# Mutations in a minibinder against peptidase M23

The target was peptidase M23 from *Myroides*.

Target sequence: MLCAAALFVATTSMVKAQEIKTSGVKEITTEQTSLESLIDEQKVVEENLKLEEIKLQNEKDAAKRLEQERKIAKEQQKEELRAQKQLEKEHKAELKKQKEIIKSQKRVSKQTLKLQKAEDKYNARNSKYVQKKASGKLTPIEDLKFKKQLLDLQTNIKTHELELKKLTMEFKAINK

Starting binder sequence: SERLRRMARSYTDQAMANIGRGREVDRTGDGSAAVLRLIISYYERAIAARNLMRDVMEIILNQ

The predicted pose of the binder on its target:
Amino acid sequence: MLCAAALFVATTSMVKAQEIKTSGVKEITTEQTSLESLIDEQKVVEENLKLEEIKLQNEKDAAKRLEQERKIAKEQQKEELRAQKQLEKEHKAELKKQKEIIKSQKRVSKQTLKLQKAEDKYNARNSKYVQKKASGKLTPIEDLKFKKQLLDLQTNIKTHELELKKLTMEFKAINK
Amino acid sequence: SERLRRMARSYTDQAMANIGRGREVDRTGDGSAAVLRLIISYYERAIAARNLMRDVMEIILNQ
């Protein structure tokens, strides 16, 4: 655009200056020079129009390539976001699974300790019973009291054993 | 297998009931030989019920 405007201004100025200088000489020479100058000016205008057309086509092609690049970049960003969201979902699911495994393991560990404590109570009481029975220091009523206490402790052991088995099976199910 | 689960629940209830009766008699009784034998009988029934429950649970888990 700017080249076309500058060309028109320069062309007008040249024609005016040449008219002043040749006013006293023969029309044929002046007319022929003017015609050659006019033809040259028309050639320059035609070349500038062709150059503008090429520029416009290049600008269209560049705009198309830029729009394609924007579309590709947008699709690539969308794919990256989708992949990131999928990885976050998988990571969150894995953390949740690991958290449930740890909880289940803690329940098994706590129940194992409860069973051990119940067994220790039974073993301590049974050791005392065996010692007193061997020494002959048990009355019939004391023997019954020991048997009652040992059976009560044995019911506690059985309760904790069954709970431990339940919790262990739950842990195996989660951890596979 | 619905029958097996019903059996396991029944044995659990029997065990809990017998433990509860034994402990109640122990709490309220006079500590006599007769009372002690009654408590022992309740606890023996509770242990037997838990053993049966365990056996049923093993059958369920192996199916």

All structures and binding outcomes described here were computed, not measured.

## Mutant Y43I

With Y43I, predicted binding to the target was roughly preserved. Tyr43, on the binder's second helix, had rested against target Leu151, Asp152 and Thr155. The mutant was modeled in a different pose, with Ile43 against target Glu52, so the tie did not show that isoleucine could fill the tyrosine's role. The starting design was kept.

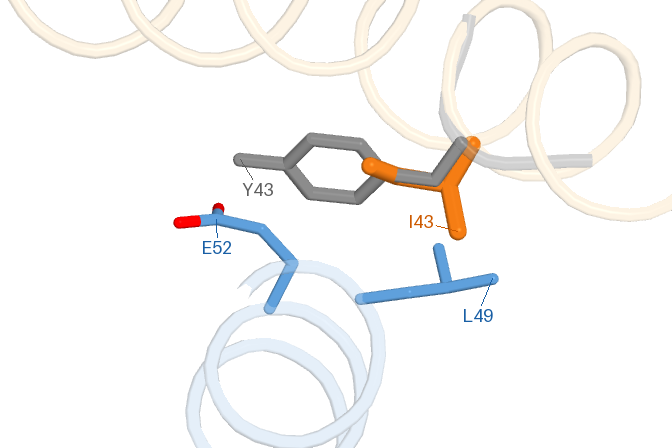
Y43I near target Leu49 and Glu52, with the earlier binder overlaid on the mutant's pose (old side chain gray, new one orange, target residues blue). In every panel, a dashed line is a polar contact in that particular model; only those that persist from model to model count as bonds in the text.

## Mutant R23I

The R23I variant was predicted to be a far worse binder than the starting design. Arg23, on the binder's first helix, had formed a salt bridge with target Asp152 and a hydrogen bond to target Asn156. Isoleucine's hydrocarbon side chain could supply neither, which probably explained why the mutant had no reliable placement on the target.

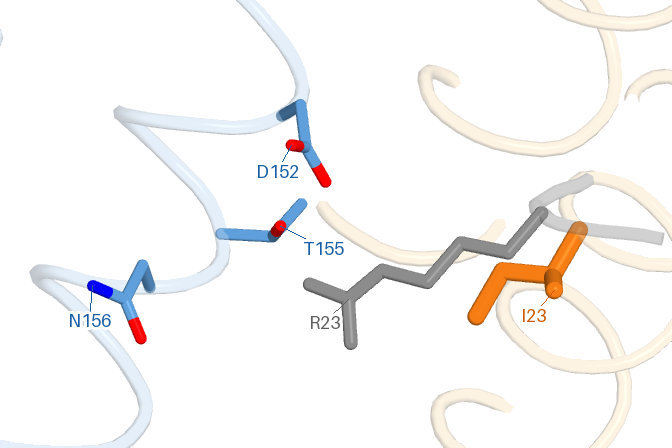
R23I with target Asp152, Thr155 and Asn156.

## Mutant I40M

The modeled complex suggested that I40M left binding about unchanged from the start. Ile40, on the binder's second helix, had lain against target Lys148 and Leu151. The mutant docked differently, with Met40 only grazing target Leu56, and that slight contact did not explain the tie. The mutation was not carried forward.

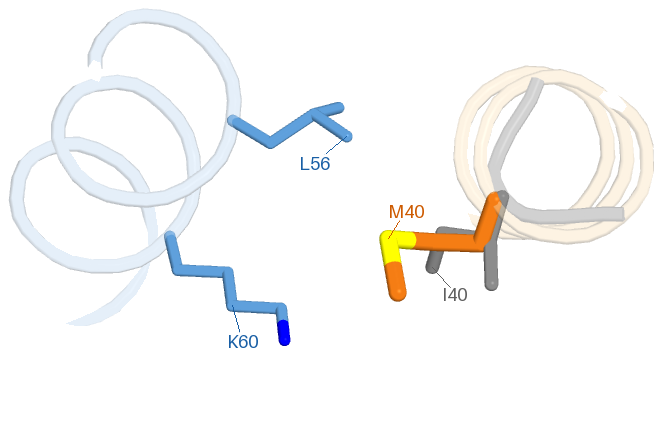
I40M near target Leu56 and Lys60, with the earlier binder overlaid on the mutant's pose.

## Mutant I47Q

Variant I47Q behaved in the prediction as a severely compromised binder relative to the start. Ile47, midway along the binder's second helix, had nestled against target Gln154 and Thr155, whereas the mutant could not be placed with confidence. Even polar residues offer carbon atoms to pack against, and this patch appeared to prefer a nonpolar partner to glutamine's amide.

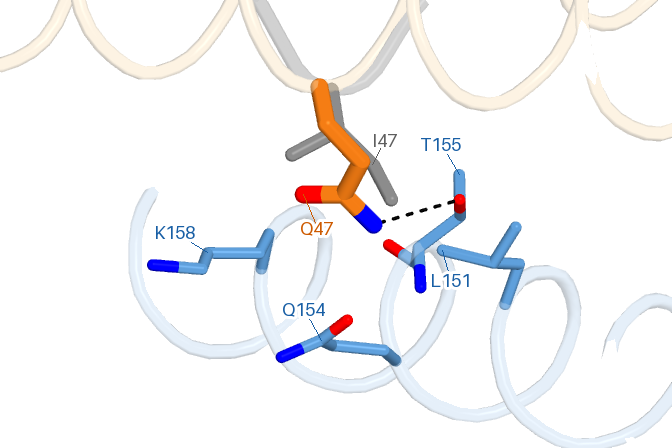
I47Q among target Leu151, Gln154, Thr155 and Lys158.

## Mutant M53A

When introduced into the starting binder, M53A improved predicted binding. Both methionine and alanine at this second-helix position touched target Leu162, but new packing appeared farther along: binder Met57 met target Lys166, and binder Glu58 settled against target Lys165, already its salt-bridge partner. The small, helix-favoring alanine may have let this stretch sit more snugly. M53A became the best design so far and the parent of the next mutant.

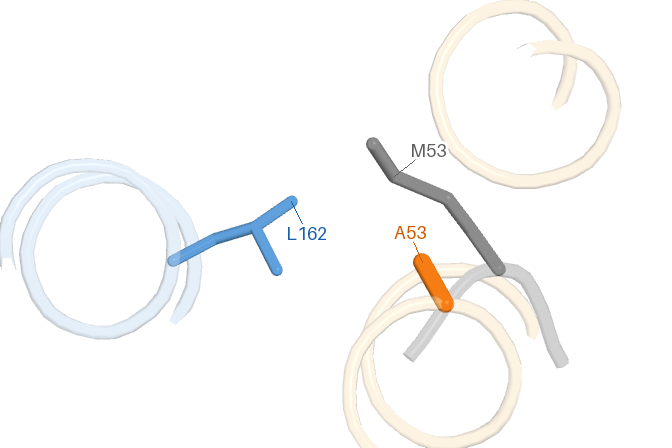
M53A beside target Leu162.

## Mutant Y43I, revisited

Predicted binding by the Y43I variant, now carrying M53A, trailed that of the best design so far. Again the pose changed, and binder position 43 exchanged target Leu151, Asp152 and Thr155 for Glu52. The repeated shift suggested that isoleucine could not cover the surface that the broad aromatic ring had occupied.

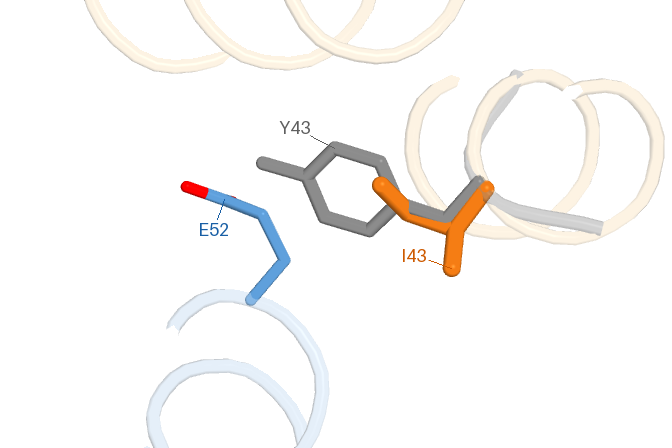
Y43I beside target Glu52, with the earlier binder overlaid on the mutant's pose.

## Mutant D26T

With D26T, predicted binding was diminished relative to the M53A design. Asp26, on the binder's first helix, had both leaned on target Lys148 and formed a salt bridge with it. Thr26 made no lasting contact, and the binder adopted another pose. Threonine was polar but uncharged, so losing the charge pair was a likely cause.

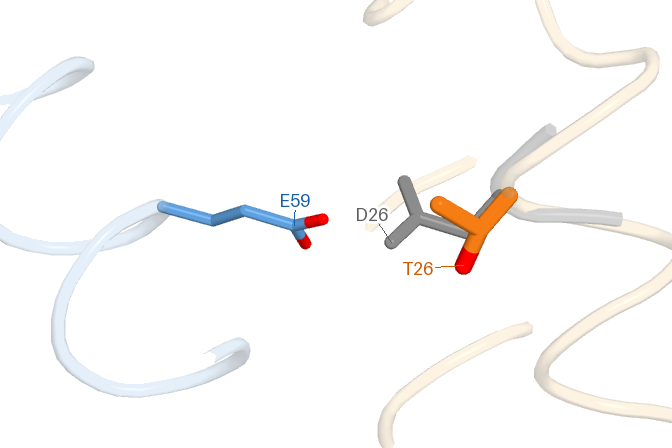
D26T and target Glu59, with the earlier binder overlaid on the mutant's pose.

## Mutant L61N

The L61N variant was predicted to be about as good a binder as the best design so far. Leu61, near the end of the binder's second helix, had touched target Met169, and Asn61 did the same. This contact apparently did not require a hydrophobic side chain. The design with M53A alone was retained.

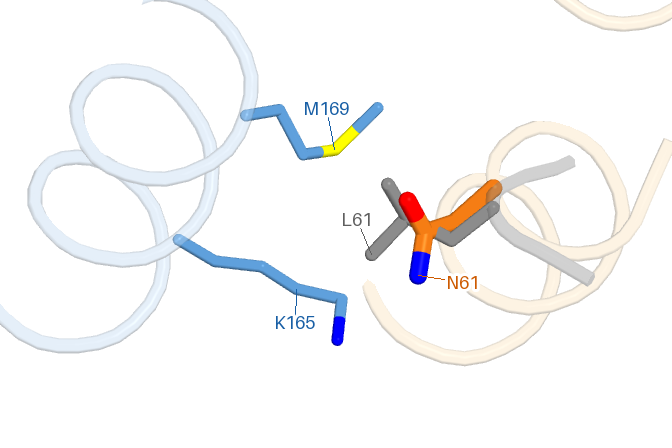
L61N with target Lys165 and Met169.

## Mutant D26I

Modeling suggested that D26I greatly loosened binding compared with the best design so far. The carboxylate that had paired with target Lys148 was gone, and no dependable pose emerged. Like threonine, isoleucine lacked the charge and branched close to the backbone; its greater bulk and wholly nonpolar character may have added to the cost.

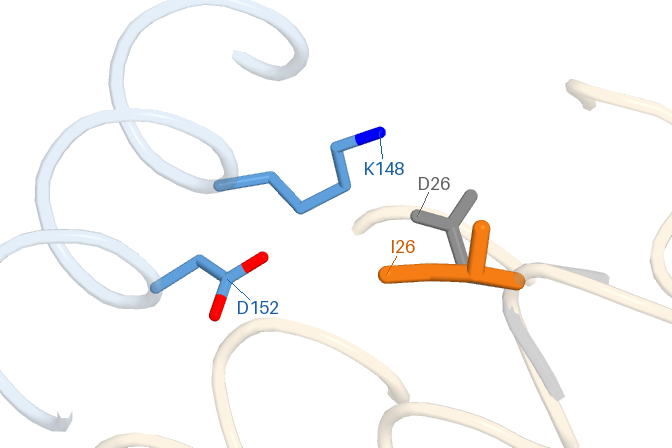
D26I overlaid on the earlier design's pose, near target Lys148 and Asp152.

## Mutant R23D

Variant R23D was computed to be a much poorer binder than the best design so far, and its position on the target was uncertain. Binder Arg23 had reached target Asp152 and Asn156. Aspartate was shorter and would have faced Asp152 with a like charge. Together with R23I, this pointed to a need for arginine's reach, positive charge or hydrogen-bond donors.

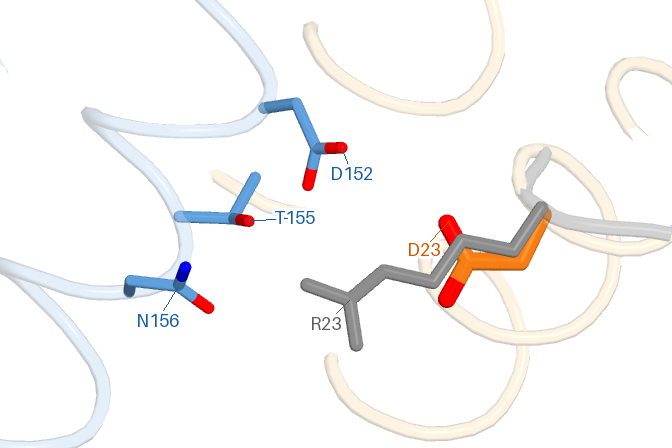
R23D overlaid on the earlier design's pose, near target Asp152, Thr155 and Asn156.

## Mutant M57L

When introduced into the best design so far, M57L sharply impaired predicted binding. Met57, on the binder's second helix, had spread across target Leu162, Lys165 and Lys166, while Leu57 merely brushed Leu162. Although both side chains were hydrophobic, branched leucine probably could not extend as far as flexible methionine. A seemingly conservative exchange still changed the shape.

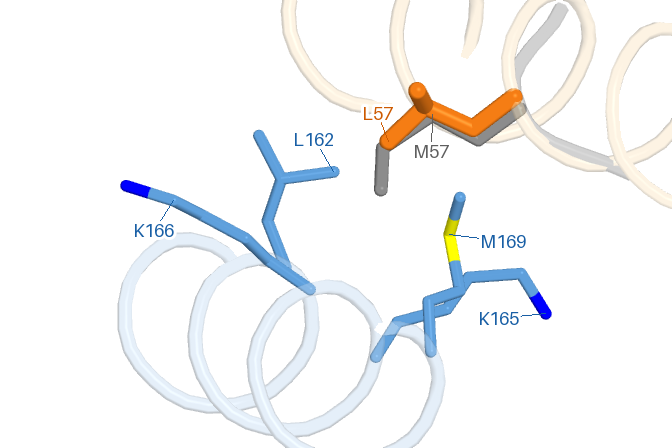
M57L among target Leu162, Lys165, Lys166 and Met169.

## Mutant I47D

Predicted binding by the I47D variant fell far behind that of the best design so far. Binder Ile47 had fitted against target Gln154 and Thr155, but aspartate gave no trustworthy arrangement of the complex. As with glutamine, the likely penalty was lost nonpolar packing, together with the cost of stripping water from a polar group.

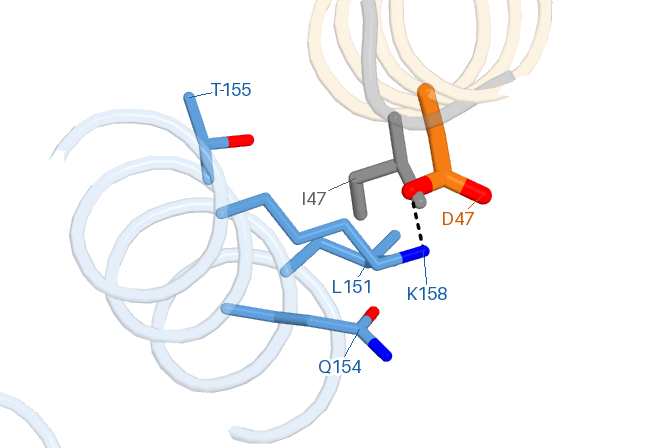
I47D among target Leu151, Gln154, Thr155 and Lys158.

## Mutant L61D

With L61D, predicted binding was enhanced over the M53A design. Binder Asp61 kept leucine's contact with target Met169, lay against target Lys165, and formed salt bridges with target Lys165 and Lys172. Nearby, binder Ile60 gained contact with Met169, while binder Met57 lost its contact with Lys165.

The earlier L61N mutant offered a useful comparison. Asparagine had nearly the same shape as aspartate but brought no clear gain, so negative charge was the likely advantage. M53A+L61D became the best design so far and was carried forward.

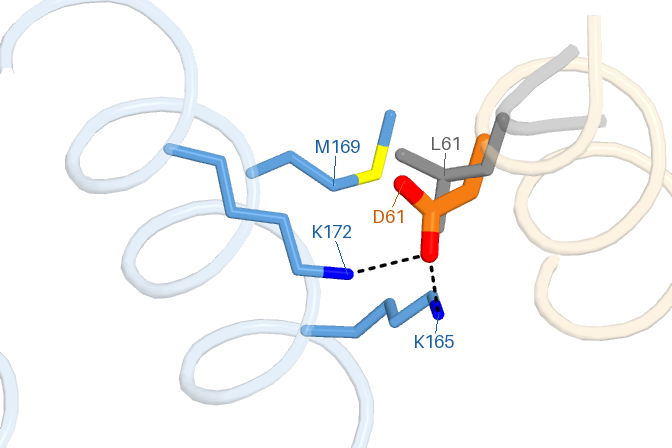
L61D with target Lys165, Met169 and Lys172.

## Mutant A53F

The A53F variant was predicted to be a worse binder than M53A+L61D. Binder Phe53 still touched target Leu162, as alanine had, but contacts elsewhere suffered. Binder Ile47 parted from target Lys158, binder Met57 parted from target Met169, and binder Glu58 lost its salt bridge to target Lys165. Since alanine outranked both methionine and phenylalanine, bulk here probably propped the helix away from the target. Ala53 stayed.

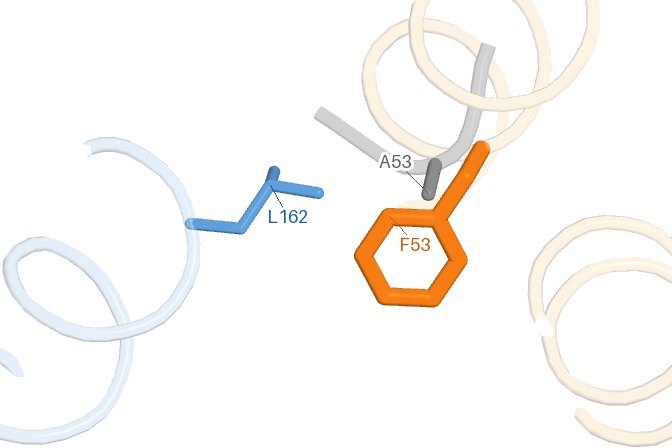
A53F beside target Leu162.

## Mutant Y43K

The modeled complex suggested that Y43K greatly weakened binding relative to the best design so far. Binder Tyr43's contacts with target Leu151, Asp152 and Thr155 gave way to a different pose. There Lys43 lay against target Glu52 and Leu56, hydrogen-bonded to the Glu52 backbone, and formed salt bridges with target Glu52 and Glu59. These attractive local contacts apparently could not compensate for leaving the original interface.

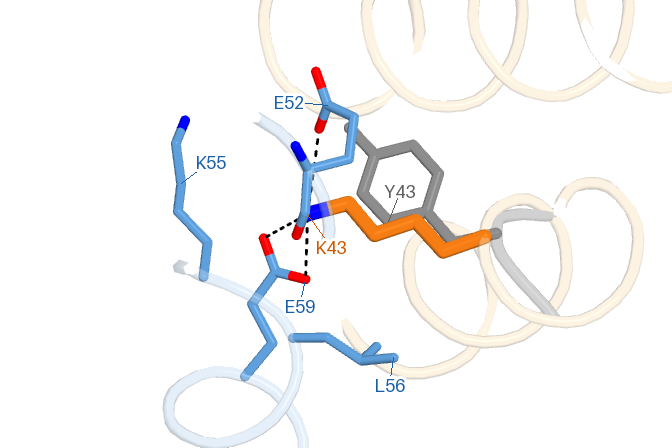
Y43K near target Glu52, Lys55, Leu56 and Glu59, with the earlier binder overlaid on the mutant's pose.

## Mutant I60V

Predicted binding by the I60V variant resembled that of the best design so far. Ile60, near the end of the binder's second helix, had touched target Met169, and valine maintained that contact despite being one carbon smaller. The extra carbon seemed to contribute little, and the mutation was not adopted.

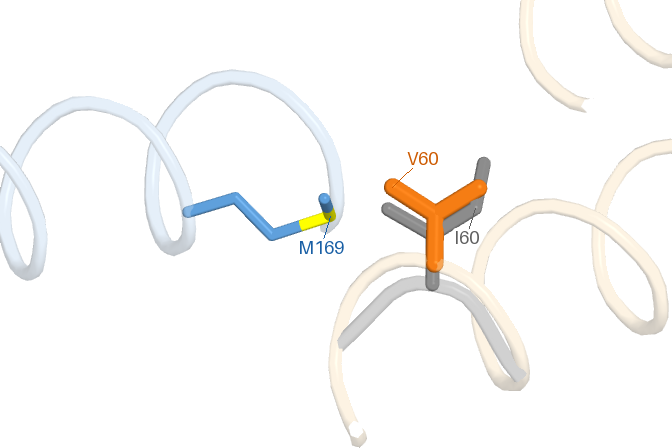
I60V beside target Met169.

## The final design and the target's preferences

The overall best design was M53A+L61D. It was predicted to bind far better than the start, and its interface was modeled with confidence.

Final binder sequence: SERLRRMARSYTDQAMANIGRGREVDRTGDGSAAVLRLIISYYERAIAARNLARDVMEIIDNQ

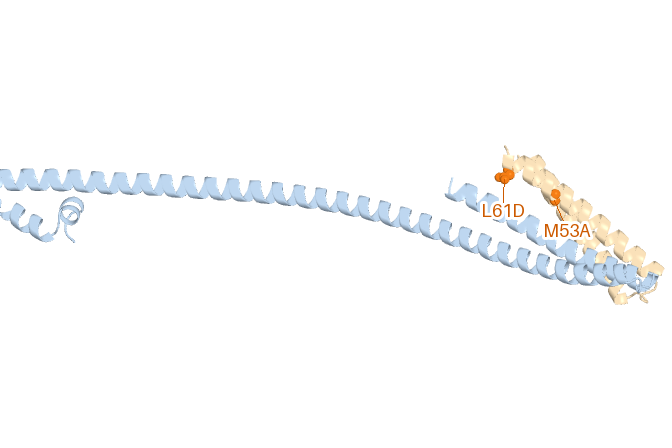
The whole final complex, with the target pale blue, the binder pale orange, and the M53A and L61D side chains as orange spheres.

The predictions favored a binder lying along the target's helical, lysine-rich stretch from Ile141 to Lys172. On the binder's first helix, they favored complementary charges: a long, positive Arg23 facing target Asp152 and Asn156, and a negative Asp26 facing target Lys148.

On the binder's second helix, they favored aromatic Tyr43 and nonpolar Ile47 around target Thr155, small Ala53 opposite target Leu162, flexible Met57 just beyond it, and negative Asp61 within reach of target Lys165 and Lys172. Binder position 60 accepted either isoleucine or valine. Binder Leu36, Ile40, Arg50 and Glu58 also lined the modeled interface, although these mutants did not establish their requirements.

The changes to avoid, according to the predictions, were removing the charge at binder position 23 or 26, replacing the ring at 43, making 47 polar, adding bulk at 53, and substituting branched leucine at 57.